The target was a putative LmbE-like protein from Cyanophyceae: MLKLSLNQLRIALGAVVRDANYNILYNWLLRLKSQPLEANKKPAIVFSPHQDDETIGCGGMIALKRSLGIPVKVVFLTDGRYGSKPDWVHPENVIQYRQEEAHKALEVLGIEASQAEFLNQTDGSLAHLSSEKHNLLTAQLVEILQSFEPQEVYVPHHQDGHPDHEATYYLVQSAIEQSKMQIELLQYPIWMMWRNPLSSHQYFHKNVSAYRLSIGNFKHKKHQAIAAYKSQTPNLPSSFKQAIYSSYEMFFKN

The starting binder was a nanobody, numbered sequentially along its chain: EVQLVESGGGVVQPGGSLRLSCAASGFTENVRLTYWYRQAAGIERELIAAITRRGFPVYVDSVKGRFTISRDNSENTMYLQMNSLRAEDTGLYYCARRELVRSPVIGVPYYKDSWGQGTLVTVSS

None of these binders was made or assayed, so all structures and binding effects are predictions.

The first mutant changed the binder's Phe56 to Lys, in CDR2, and the predicted binding verdict was unfavorable. An aromatic ring gave way to a flexible, charged side chain, but neither version could be placed reliably on the target, so no contact explained the result. The starting binder remained the parent sequence.

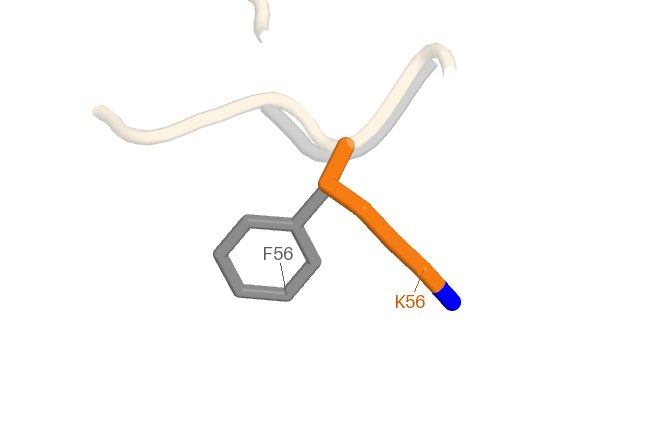
Phe56 to Lys, with the old binder laid onto the new pose, the old side chain gray and the new one orange; target residues, blue in close-ups, are too distant to appear here. These views use one predicted model apiece and draw its polar contacts as dashes; the description keeps to bonds found in a majority of the models.

On the matter of Leu33 to Phe, in CDR1, predicted binding suffered. The side chain stayed hydrophobic while growing larger and flatter. The binding geometry was uncertain before and after, leaving the cause unknown, and the mutation was dropped.

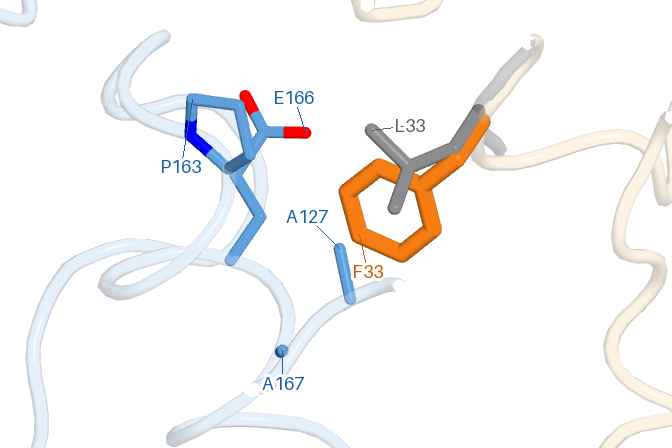
Leu33 to Phe, with the old binder laid onto the new pose, beside target Ala127, Pro163, Glu166 and Ala167.

The mutant combining Leu33 to Glu in CDR1 with Val108 to Ile in CDR3, modelled with the target, was seemingly a weaker binder. One mutation added a negative charge and the other a little hydrophobic bulk. With no dependable structure for either complex, and the two changes made together, neither could be blamed.

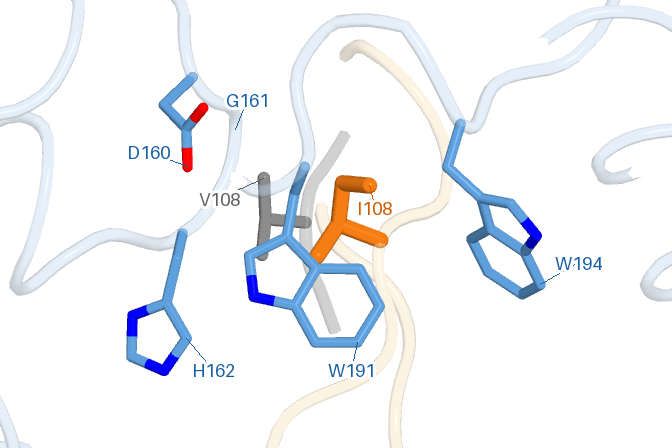
Val108 to Ile, with the old binder laid onto the new pose, beside target Asp160, His162, Trp191 and Trp194.

In silico, Leu33 to Tyr lowered affinity for the target. Like Phe, this aromatic replacement in CDR1 left the binder without a settled position, so there were no trustworthy contacts to compare. Leu33 stayed.

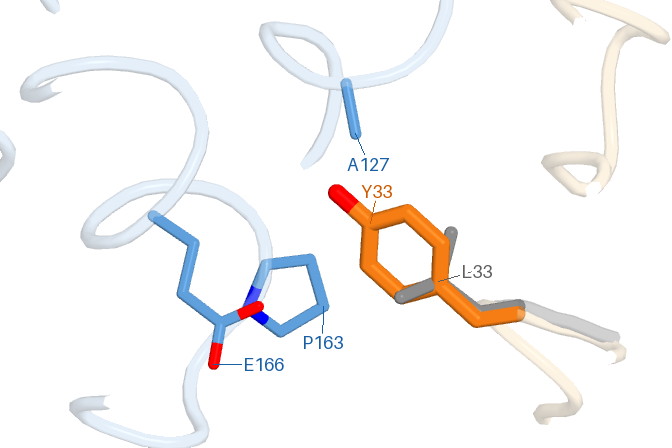
Leu33 to Tyr, with the old binder laid onto the new pose, beside target Ala127, Pro163 and Glu166.

Put simply, Val58 to Ile, in CDR2, was predicted to make the binder stick far more tightly. A well-defined complex emerged, with Ile58 resting against Ala139 and Val142 on a target helix. Isoleucine is one carbon larger than valine, and the extra reach plausibly let it cover both of these small nonpolar side chains. This mutant became the parent sequence.

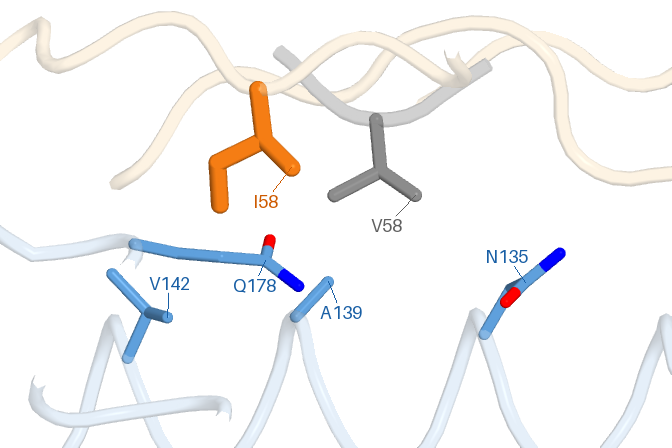
Val58 to Ile, with target Asn135, Ala139, Val142 and Gln178.

Looking at Arg32 to Glu, in CDR1, the computed verdict was strongly unfavorable. Arg32 had formed a salt bridge with target Glu117 and lain against target Glu143, whereas the mutant could no longer be placed with confidence. Reversing the charge between two acidic residues probably turned attraction into repulsion.

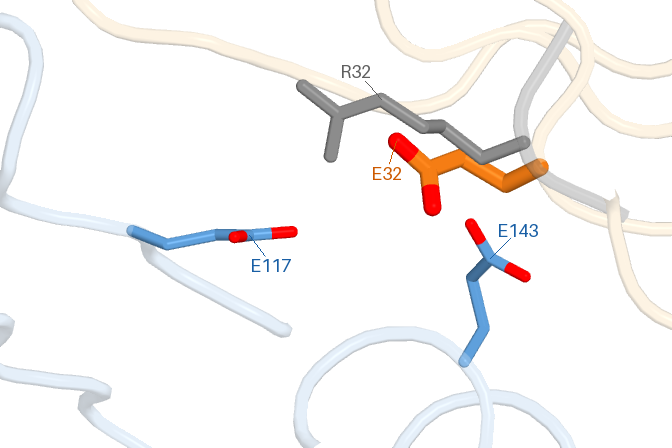
Arg32 to Glu, with target Glu117 and Glu143.

As for Arg32 to Lys, predicted binding suffered badly. Lys32 still touched target Glu143 but made no salt bridge to target Glu117. New contacts from binder Arg54 to target Gln146 and from binder Val108 to target His103 did not compensate. Positive charge alone seemed insufficient, suggesting that arginine's length and broad guanidinium group mattered.

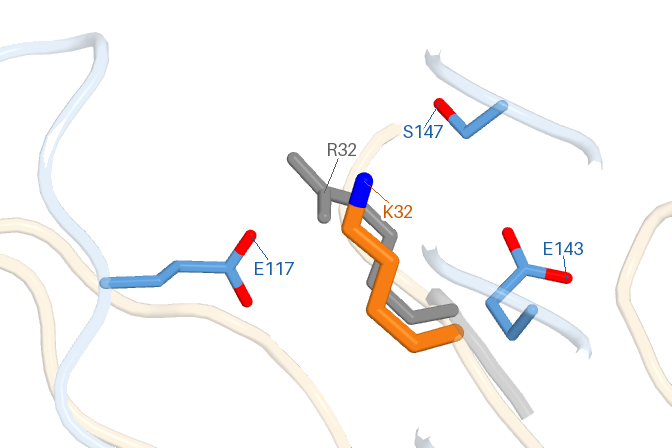
Arg32 to Lys, with target Glu117, Glu143 and Ser147.

The CDR3 mutant carrying Val105 to Arg and Ile106 to Thr, modelled in the complex, was seemingly a stronger binder. Neither original residue had held a steady contact. Afterward, Arg105 only grazed target Gln96, and Thr106 still had no consistent partner. Polar side chains may have suited an exposed stretch of loop, but the contacts explained little and neither mutation could be credited alone. Both entered the parent sequence.

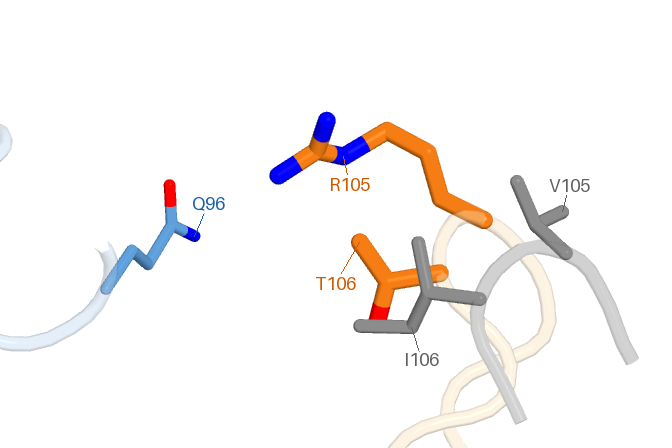
Val105 to Arg and Ile106 to Thr, with the old binder laid onto the new pose, beside target Gln96.

In silico, Thr52 to Asn, in CDR2, sharply lowered affinity. Both residues sat against target Glu143 and hydrogen-bonded to target Gln146, so the contacts did not account for the loss. Threonine's compact, branched shape may have fitted better beside the helix.

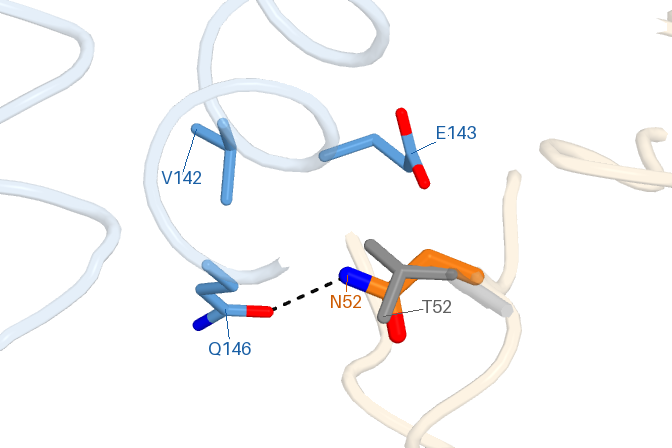
Thr52 to Asn, with target Val142, Glu143 and Gln146.

In short, Arg98 to Leu with Val108 to Thr, both in CDR3, was expected to make the binder hold much less tightly. Position 98 exchanged its contact with target Leu136 for one with Gln140, while position 108 went from brushing target Gln99 to brushing His103 and Ala113. Elsewhere, binder Phe56 lost target Gln146 and Ser179, binder Leu47 moved from target Asn135 to Glu132, and binder Arg32 approached the like-charged target Lys73. This suggested an unfavorable shift across the interface, attributable to neither mutation separately.

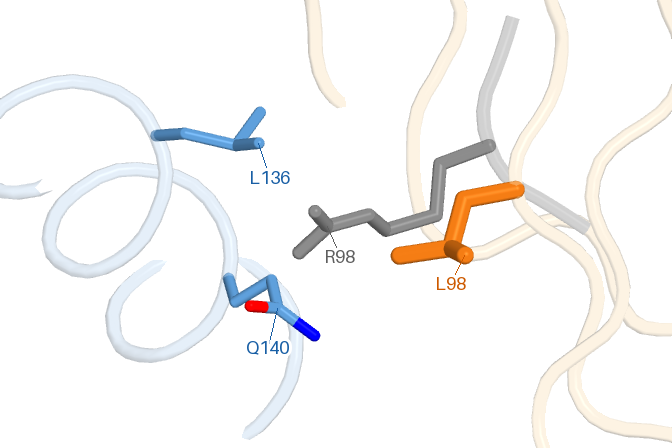
Arg98 to Leu, with target Leu136 and Gln140.

For Tyr111 to Asn, in CDR3, the predicted verdict was heavily unfavorable. The tyrosine had hydrogen-bonded to target Glu117 and Gln140 while leaning on target Leu119 and Gln140. With Asn, no reliable binding geometry remained. Asparagine can form hydrogen bonds too, but it was probably too short to link the target's strand and helix, and it offered no ring for packing.

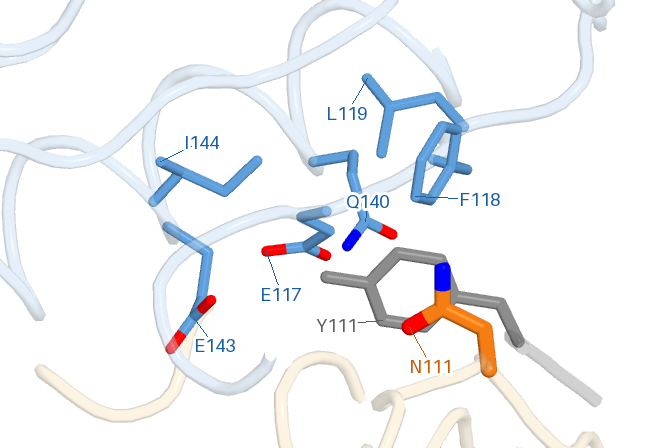
Tyr111 to Asn, with target Glu117, Phe118, Leu119 and Gln140.

On the matter of reverting Ile58 to Val, computed binding suffered. Val58 kept the contact with target Ala139 but no longer reached Val142. Framework gains, from binder Leu47 to target Leu136 and binder Val60 to target Asn135, did not make up the difference. This supported the idea that isoleucine's extra carbon was useful, and Ile58 stayed.

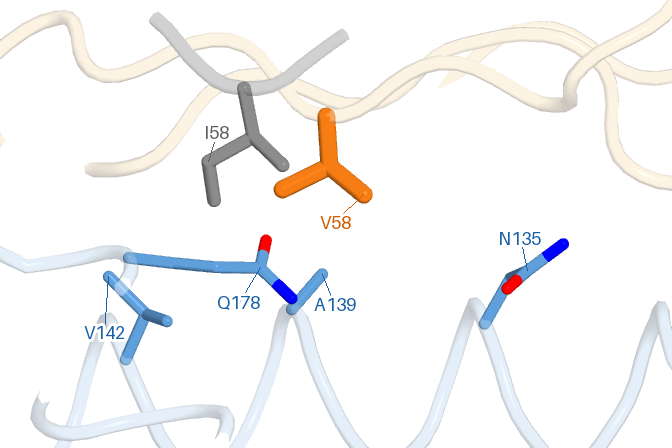
Ile58 to Val, with target Asn135, Ala139, Val142 and Gln178.

The mutant pairing Phe56 to Asp in CDR2 with Arg105 to Gln in CDR3 appeared, as modelled, to be a far weaker binder. Phe56 had spread across target Val142, Gln146, Gln178, Ser179 and Lys180. Asp56 retained only Gln146, though it added a hydrogen bond there, and Gln105 lost the faint touch on target Gln96. Putting a small carboxylate where a nonpolar ring had packed was a plausible cost, but the two effects were not separated.

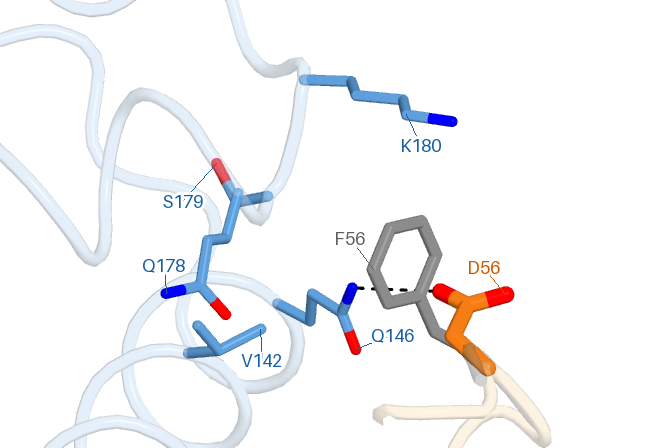
Phe56 to Asp, with target Val142, Gln146, Gln178, Ser179 and Lys180.

In silico, Thr52 to Tyr greatly reduced affinity. Where threonine had touched target Glu143 and hydrogen-bonded to target Gln146, tyrosine left the binder's placement uncertain. The ring was probably too bulky. Together with the Asn result, this pointed to a site sensitive to both size and shape.

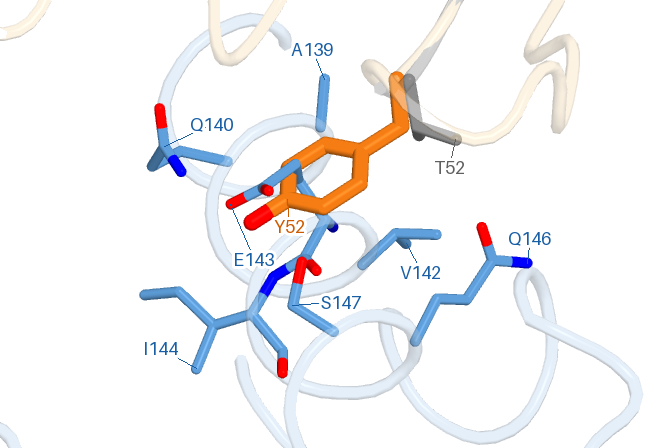
Thr52 to Tyr, with the mutant laid onto the earlier pose, beside target Ala139, Val142, Glu143 and Gln146.

Put simply, Phe56 to Leu was predicted to leave the binder sticking about as before. Leu56 touched only target Gln146, giving up Val142, Gln178, Ser179 and Lys180. The ring's wider contacts therefore seemed dispensable, and nonpolar character may have mattered more than coverage. The parent sequence kept Phe56.

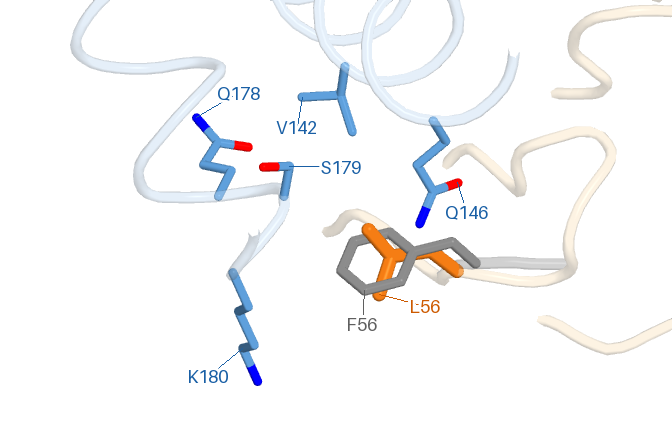
Phe56 to Leu, with target Val142, Gln146, Gln178, Ser179 and Lys180.

Looking at Pro109 to Tyr, in CDR3, the computed verdict was strongly favorable. Proline had made no lasting contact, whereas Tyr109 lay against target Ala113 and Ser114 and formed a backbone-to-backbone hydrogen bond with target Phe118. Proline lacks an amide hydrogen and restricts the backbone, so replacing it may have let the loop pair with the target's strand while the ring added packing. Binder Leu100 also gained contact with target Glu117, and target Gln96 now hydrogen-bonded to binder Arg105 and touched binder Thr106. This mutant became the parent sequence.

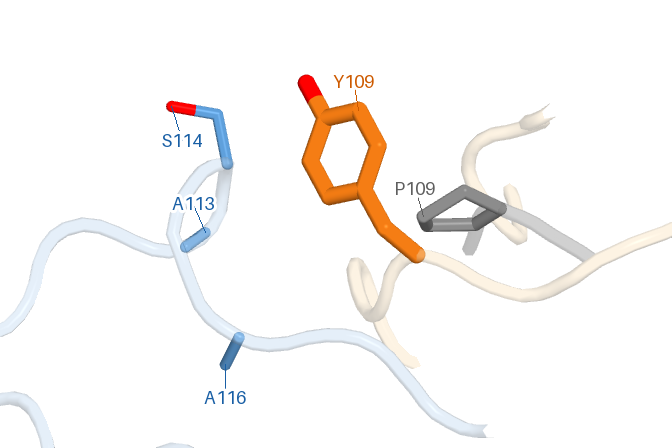
Pro109 to Tyr, with target Ala113, Ser114 and Ala116.

As for Arg98 to Leu with Leu100 to Arg, both in CDR3, predicted binding suffered severely. Arg100 kept leucine's contact with target Glu117, added a salt bridge to it and hydrogen-bonded to the target backbone at Ser114 and Ala116, but it also came near the positive target Lys73. Leu98 held target Gln140 and lost Leu136, while binder Arg45 lost its salt bridge to target Glu132. Repulsion and lost contacts may have outweighed the new bonds. Both mutants containing Leu98 fared poorly, although that mutation was never examined alone.

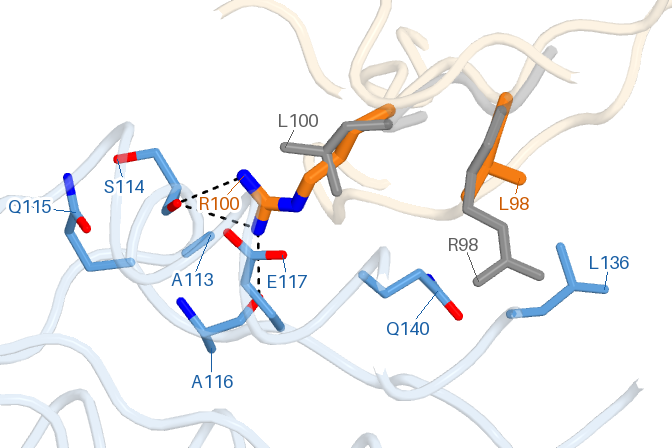
Leu100 to Arg and Arg98 to Leu, with target Ser114, Ala116, Glu117, Leu136 and Gln140.

The best design carried Val58 to Ile, Val105 to Arg, Ile106 to Thr and Pro109 to Tyr. It had a confidently modelled interface and was predicted to bind far better than the starting nanobody: EVQLVESGGGVVQPGGSLRLSCAASGFTENVRLTYWYRQAAGIERELIAAITRRGFPIYVDSVKGRFTISRDNSENTMYLQMNSLRAEDTGLYYCARRELVRSPRTGVYYYKDSWGQGTLVTVSS

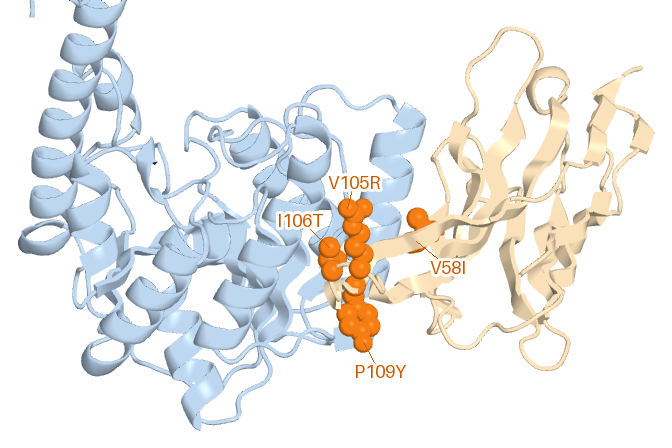
The whole final complex, with the target pale blue, the binder pale orange and side chains that differ from the start as orange spheres.

Overall, the predictions favored a binder spanning the target's helix from Glu132 to Ser147 and its strand around Glu117 and Phe118. Along the helix, they preferred Ile at binder position 58, covering target Ala139 and Val142, and compact Thr at 52, beside target Glu143 and Gln146. Either Phe or Leu served at 56. Binder Leu33, Tyr35, Leu47 and Arg98 added packing, while binder Arg45 and Arg54 paired with target Glu132 and Glu149.

Between helix and strand, the models favored Arg at binder position 32 and Tyr at 111, both long enough to engage target Glu117. Along the strand they favored Tyr at 109, with its backbone bonded to target Phe118, and nearby the polar binder pair Arg105 and Thr106, facing target Gln96.

The predictions argued against Glu or Lys at binder position 32, Asn or Tyr at 52, shorter side chains at 58 and 111, and Pro at 109. More tentatively, they disfavored a charge at 56, Leu at 98, Arg at 100, and aromatic or acidic residues at 33, since that evidence came from paired mutations or uncertain structures.